Reshaping an antibody interface with a Streptomyces helicase-associated domain

The starting design was an antibody Fv of 236 residues, modeled against a Streptomyces helicase-associated domain-containing protein. All structures and all gains, losses and ties described here were estimated by computation, not measured.

Target sequence: MQVCRRWETHLATARQFHAREGHLQPSRKHIEIVNGEEIKLGTFLDNTRRRATKLSAERRDALNTLDMHW

Starting design: VH: EVQLVESGGGVVQPGGSLRLSCAASGFPISSNPMHWVRQAPGKGLEWVSVISAEEGRTYYADSVKGRFSISRDDSKNSLYLQMNSLRTEDTALYYCAKQIVEFDPDTLRVRNYMDVWGQGTTVTVSS VL: QSVLTQPPSASGTPGQRVTISCSGSSSNIGRNGVNWYQQLPGTAPKLLIYSNNYRASGVPDRFSGSKSGTSASLAISGLQSEDEADYYCAAKDSGNKWVFGGGTKLTVL

Numbering runs sequentially along each chain. Binder residues are marked heavy or light, and all others belong to the target.

The Fv sat over the end of a target helix and the loop that follows. Heavy CDR-H2 hydrogen-bonded to Arg20, Glu21, Gly22 and His23, while heavy Pro33 rested against Arg20. Heavy CDR-H3 lay along the helix from Ala12 to Arg20 and reached Val34 and Asn35. Light Asn96 touched Gly22, and light Arg31 met Thr65 and Asp67.

In step 1, heavy V101I + light K92R, placed in the starting design, was predicted to shift binding favorably. Heavy Ile101 kept valine's contacts with Ala19 and Arg20 but left Gln16. Light Lys92 had only grazed His18 and Ala19, whereas the longer arginine hydrogen-bonded to His18. Heavy Glu54 also gained a salt bridge with Arg20, while nearing the like-charged Glu21. The credit could not be divided, and both replacements entered the running best.

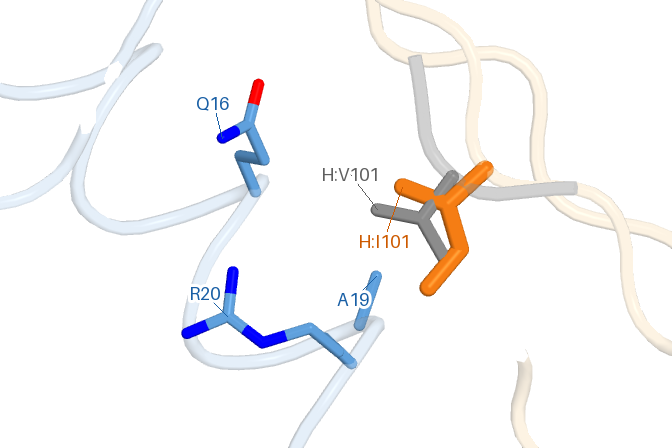
Heavy V101I beside Gln16, Ala19 and Arg20, with the old side chain gray, the new one orange and target residues blue. These views use one predicted model apiece and draw its polar contacts as dashes; a bond that most other predictions lack is treated as absent in the text.

In step 2, heavy I101S + light N96K greatly weakened the predicted interaction. Heavy Ile101 had covered Ala19 and Arg20, and light Asn96 had rested on Gly22, but the variant could not be placed reliably. Serine may have removed useful nonpolar surface, or lysine may have crowded the loop. Neither was kept.

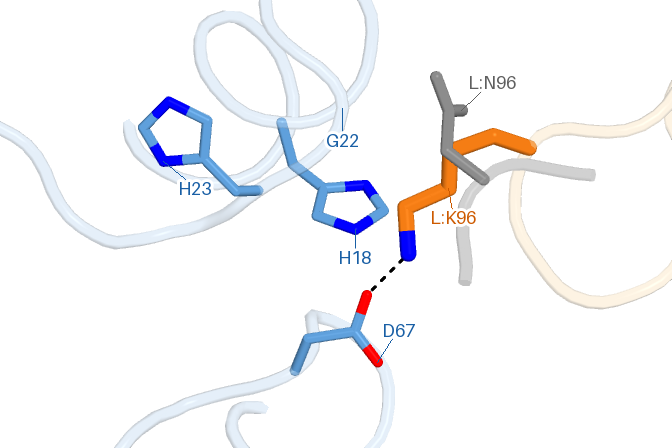
Light N96K with His18, Gly22, His23 and Asp67.

In step 3, modeling suggested that heavy S52P + F103Y greatly loosened binding. No dependable complex emerged, and the pair was dropped. Proline lacks the hydroxyl that heavy Ser52 had offered Glu21, and it constrains the backbone. Tyrosine adds a polar group to the ring that had lain against Ala12, Val34 and Asn35. Either could have been responsible.

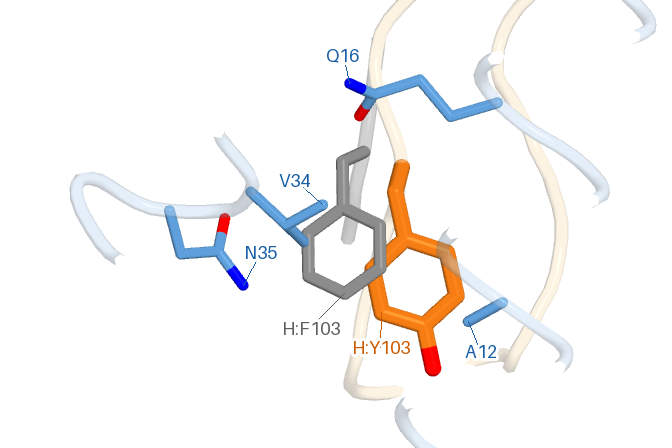
Heavy F103Y with Ala12, Gln16, Val34 and Asn35.

Given heavy N112H in step 4, the binder was expected to bind much worse. Heavy Asn112 had only brushed Ala19, and with histidine the binding arrangement became uncertain. A rigid, polar ring may fit poorly beside the alanine methyl group, though so faint an original contact explained little. Asparagine stayed.

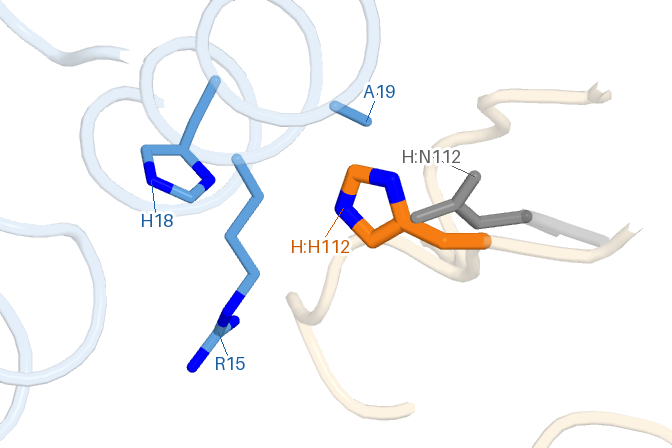
Heavy N112H laid onto the earlier design's pose, with Arg15, His18 and Ala19.

Versus the running best, heavy G56W + I101E, in step 5, was predicted to bind far worse. The variant had no reliable placement and was discarded. Tryptophan added great bulk where heavy Gly56 had just reached Glu21. Glutamate could in principle pair with Arg20, but it also put a charge where heavy Ile101 had covered Ala19. The two effects were not separated.

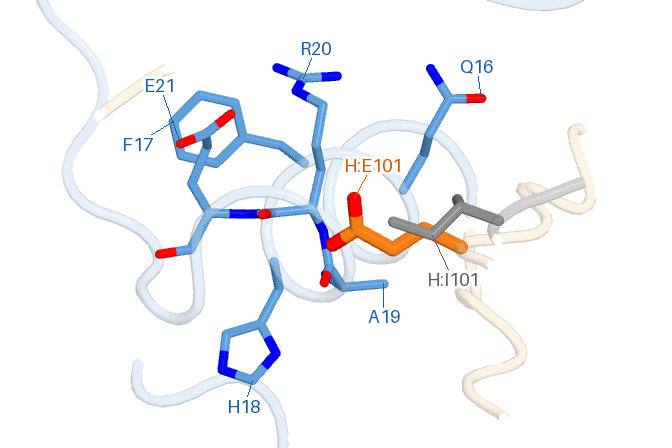
Heavy I101E laid onto the earlier design's pose, with the target stretch from Gln16 to Glu21.

In step 6, heavy S52R, placed in the running best, shifted predicted binding very unfavorably. Heavy Ser52 had fitted against Glu21 and hydrogen-bonded to it, while arginine yielded no trustworthy complex. Opposite charges are useful only if the side chains have room to meet, and this site probably needed a small hydrogen-bond donor. Serine was retained.

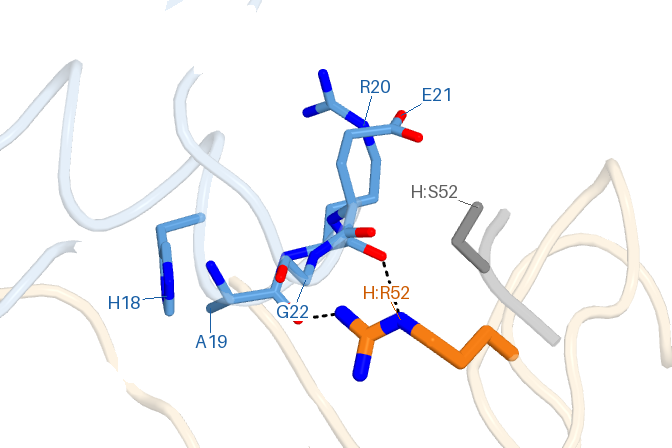
Heavy S52R with the target stretch from His18 to Gly22.

In step 7, heavy P33E + G56S sharply weakened the modeled interaction. Heavy Pro33 had supported Arg20, and heavy Gly56 had lain at the edge of Glu21. The variant's position was too uncertain to show whether glutamate paired with Arg20. Proline and glycine both have unusual backbone preferences, so either replacement might have reshaped its loop. Both were rejected.

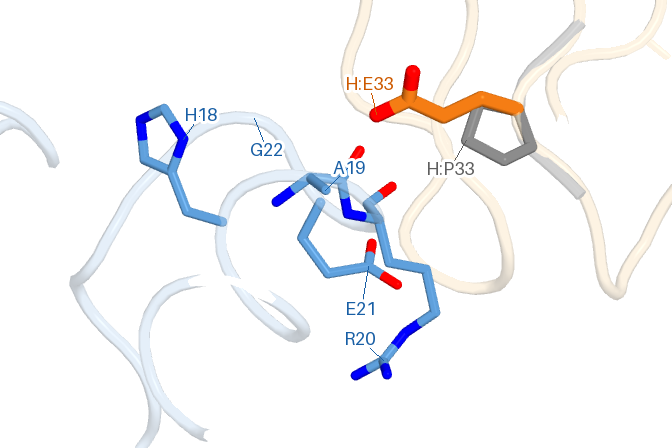
Heavy P33E laid onto the earlier design's pose, with the target stretch from His18 to Gly22.

In step 8, the modeled complex suggested that heavy L108F did not appreciably change binding. Heavy Leu108 had touched Glu8, and phenylalanine extended that contact to Thr9. Covering more of this polar surface apparently offered little, so leucine stayed.

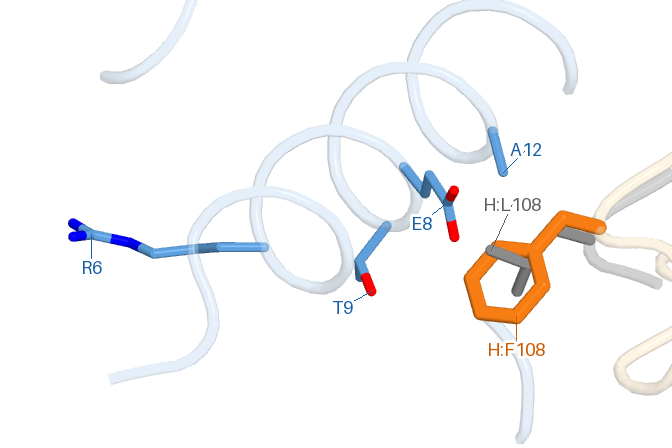
Heavy L108F with Arg6, Glu8, Thr9 and Ala12.

With light R92L, in step 9, the binder was expected to bind far worse. Leucine could not reproduce arginine's hydrogen bond to His18 and made no lasting target contact. Heavy Gln99 also lost its bond to the Ala19 backbone, and light Arg31 its links to Asn64 and Asp67. Heavy Ile101 now touched Gln16 and light Asn96 touched His18, but these did not compensate. The long, polar arginine seemed to steady the wider interface, and it was retained.

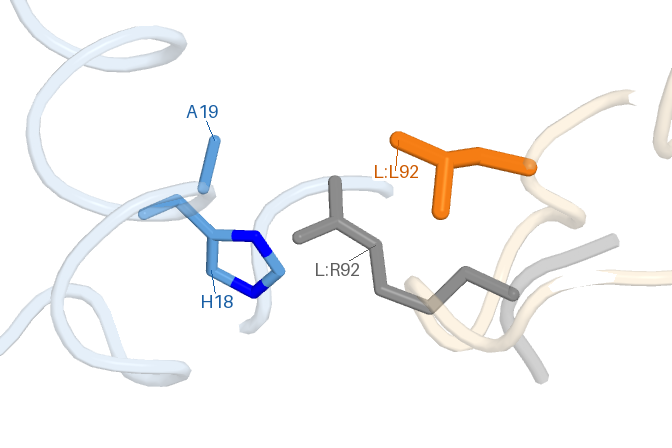
Light R92L with His18 and Ala19.

Versus the running best, heavy R57H, in step 10, bound far worse in the prediction. Like arginine, histidine lay against His23 and hydrogen-bonded to it, so the local contacts did not explain the loss. Elsewhere, heavy Glu54 drew away from Arg20 and Glu21, and heavy Ile101 reached Gln16. The shorter side chain may have altered how the loop was seated. Arginine remained.

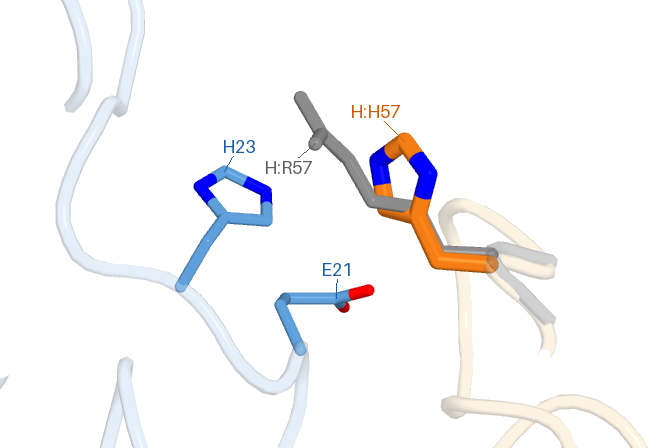
Heavy R57H with Glu21 and His23.

In step 11, light R31K left predicted binding about where it was. Lysine kept the Thr65 contact and the salt bridge with Asp67 but lost arginine's hydrogen bonds to the backbone of Asn64 and Thr65. Those bonds appeared dispensable, and the running best was unchanged.

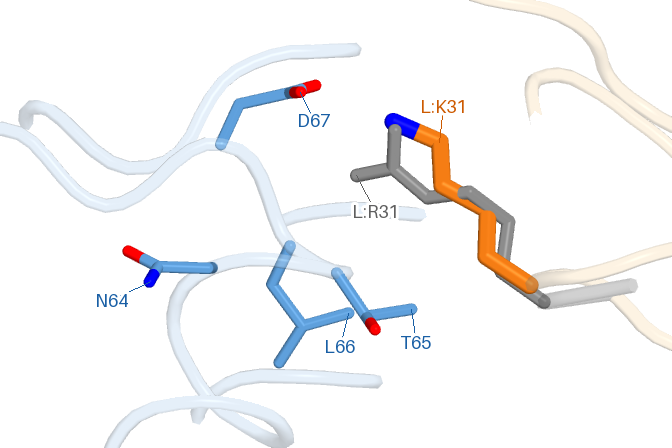
Light R31K with Asn64, Thr65, Leu66 and Asp67.

In step 12, heavy E54V strengthened the predicted interaction. Valine gave up the salt bridge with Arg20 but still lay against that residue and kept the backbone hydrogen bond to Glu21. It also removed a negative charge near Glu21, and relief of that repulsion plausibly outweighed the lost ion pair. Light Arg92 gained a bond to the His18 backbone, while heavy Ala53 and light Arg31 lost theirs to the backbone of Arg20 and Asn64, respectively. Heavy Val54 joined the running best.

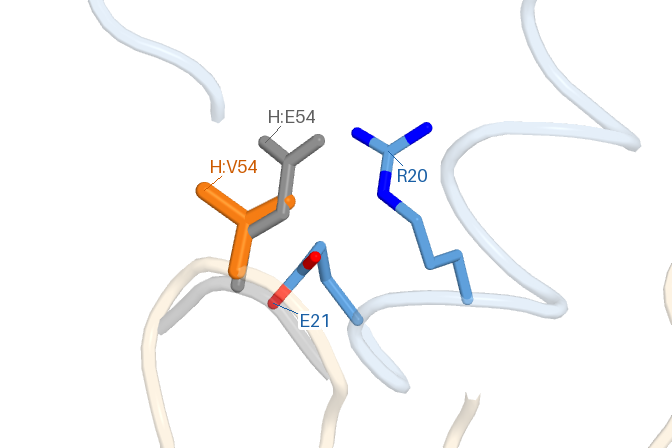
Heavy E54V with Arg20 and Glu21.

In step 13, modeling suggested that heavy L108F, now alongside heavy Val54, did not noticeably change binding. Phenylalanine touched only Glu8, just as leucine did. The ring had shown no advantage in either background and was not adopted.

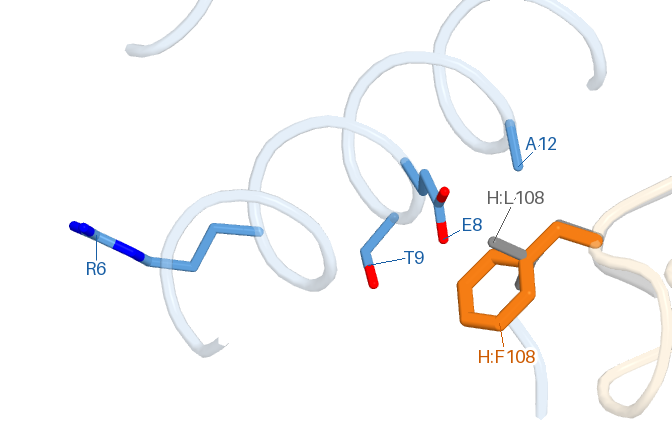
Heavy L108F with Arg6, Glu8, Thr9 and Ala12.

Given light R31N in step 14, the binder was expected to bind about as before. Asparagine stayed against Thr65 but lost the hydrogen bond to its backbone and the salt bridge with Asp67. Heavy Ala53 regained its backbone bond to Arg20. Even the positive charge seemed optional here, but with no gain, light Arg31 stayed.

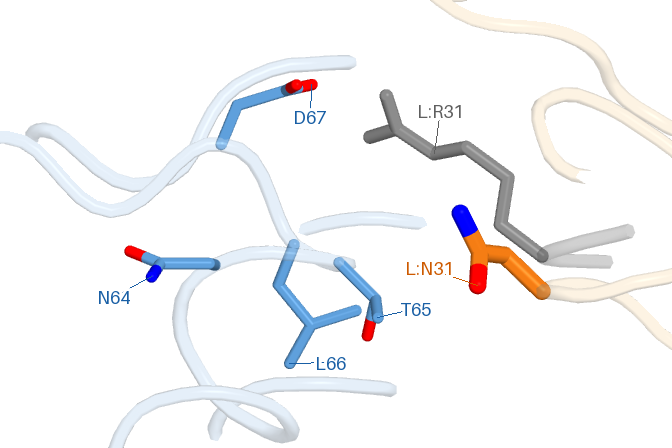
Light R31N with Asn64, Thr65, Leu66 and Asp67.

Versus the running best, heavy Y59N + light R92M, in step 15, was predicted to bind far worse. Heavy Tyr59 had covered Gly22 and bonded to the Glu21 backbone, and light Arg92 had held the side chain and backbone of His18. Neither new residue kept a stable contact. Heavy Ser52 switched from the Glu21 side chain to its backbone, and heavy Val54 let go of Arg20 and Glu21, although heavy Ala53 recovered its backbone bond. The result agreed with step 9 but left tyrosine's share unknown, and both replacements were dropped.

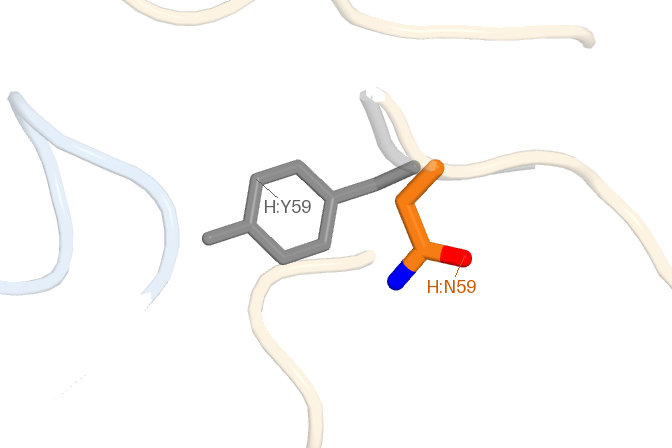
Heavy Y59N, with the old binder laid onto the new pose and no target residue near enough to draw.

In step 16, heavy F103L left modeled binding essentially where it was. Leucine preserved the contacts with Ala12 and Val34 but not Asn35, and heavy Val110 slipped off Arg15. This nonpolar patch apparently did not require an aromatic ring, though phenylalanine stayed in the running best.

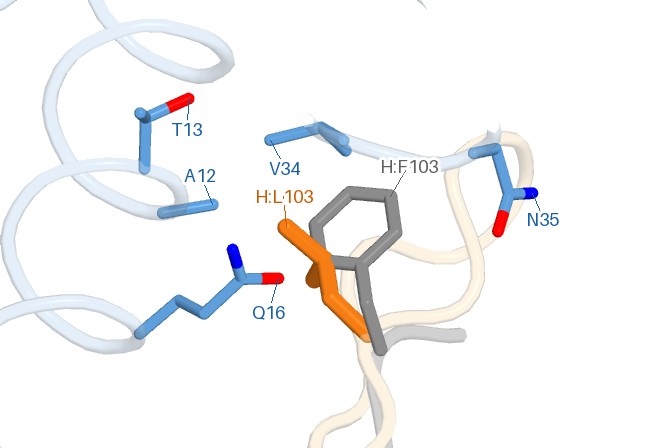
Heavy F103L with Ala12, Thr13, Gln16, Val34 and Asn35.

In step 17, heavy N112I strengthened the predicted interaction. Isoleucine settled against Ala19, which asparagine had scarcely reached. Heavy Ala53 regained its backbone bond to Arg20, while light Arg31 lost its polar links to Thr65 and Asp67. Taken with the histidine of step 4, this suggested that an aliphatic side chain suited the alanine methyl group better than a polar one. The replacement was kept.

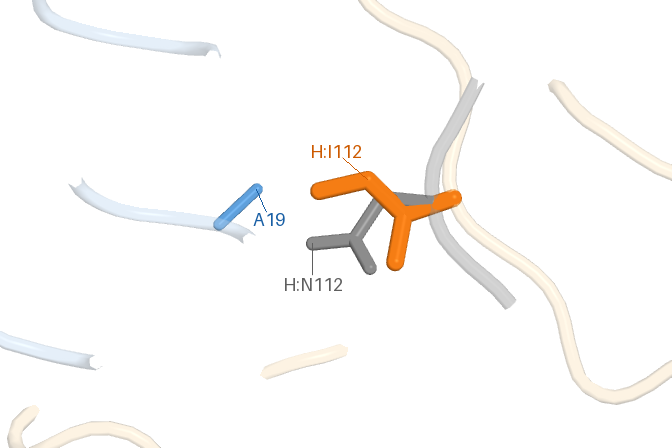
Heavy N112I with Ala19.

The best design overall thus carried heavy E54V + V101I + N112I and light K92R. It was predicted to bind far better than the starting design, with a confidently modeled interface.

Final design: VH: EVQLVESGGGVVQPGGSLRLSCAASGFPISSNPMHWVRQAPGKGLEWVSVISAVEGRTYYADSVKGRFSISRDDSKNSLYLQMNSLRTEDTALYYCAKQIIEFDPDTLRVRIYMDVWGQGTTVTVSS VL: QSVLTQPPSASGTPGQRVTISCSGSSSNIGRNGVNWYQQLPGTAPKLLIYSNNYRASGVPDRFSGSKSGTSASLAISGLQSEDEADYYCAARDSGNKWVFGGGTKLTVL

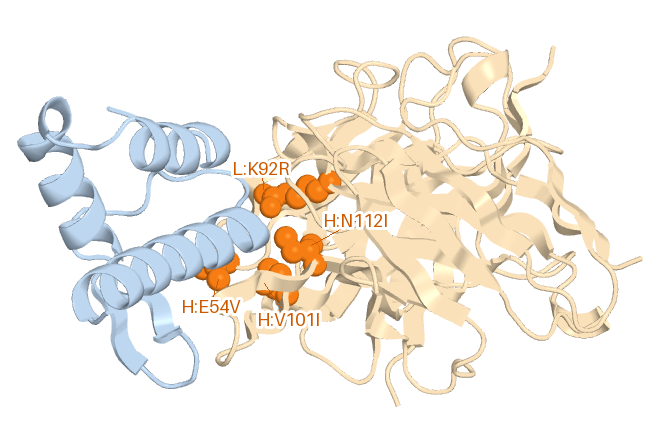
The whole final complex, with the target pale blue, the binder pale orange and side chains differing from the start as orange spheres.

The predictions favored a binder centered on the target stretch from His18 to His23. His18 called for a long hydrogen-bond donor, light Arg92, rather than a nonpolar side chain. Ala19 and Arg20 were best served by aliphatic residues: heavy Ile112, heavy Val54 and, on less direct evidence, heavy Ile101. Glu21 suited the small donor heavy Ser52, and His23 the long heavy Arg57. Heavy Pro33, Gly56 and Tyr59 and light Asn96 were replaced only in pairs, so keeping them was prudent but their individual worth was unresolved.

The margins were more tolerant. Leucine and phenylalanine served about equally at heavy 103 and 108, as did arginine, lysine and asparagine at light 31. The predictions argued against arginine at heavy 52, histidine at heavy 57 or 112, and an acidic side chain at heavy 54, where a salt bridge to Arg20 came with a like charge beside Glu21.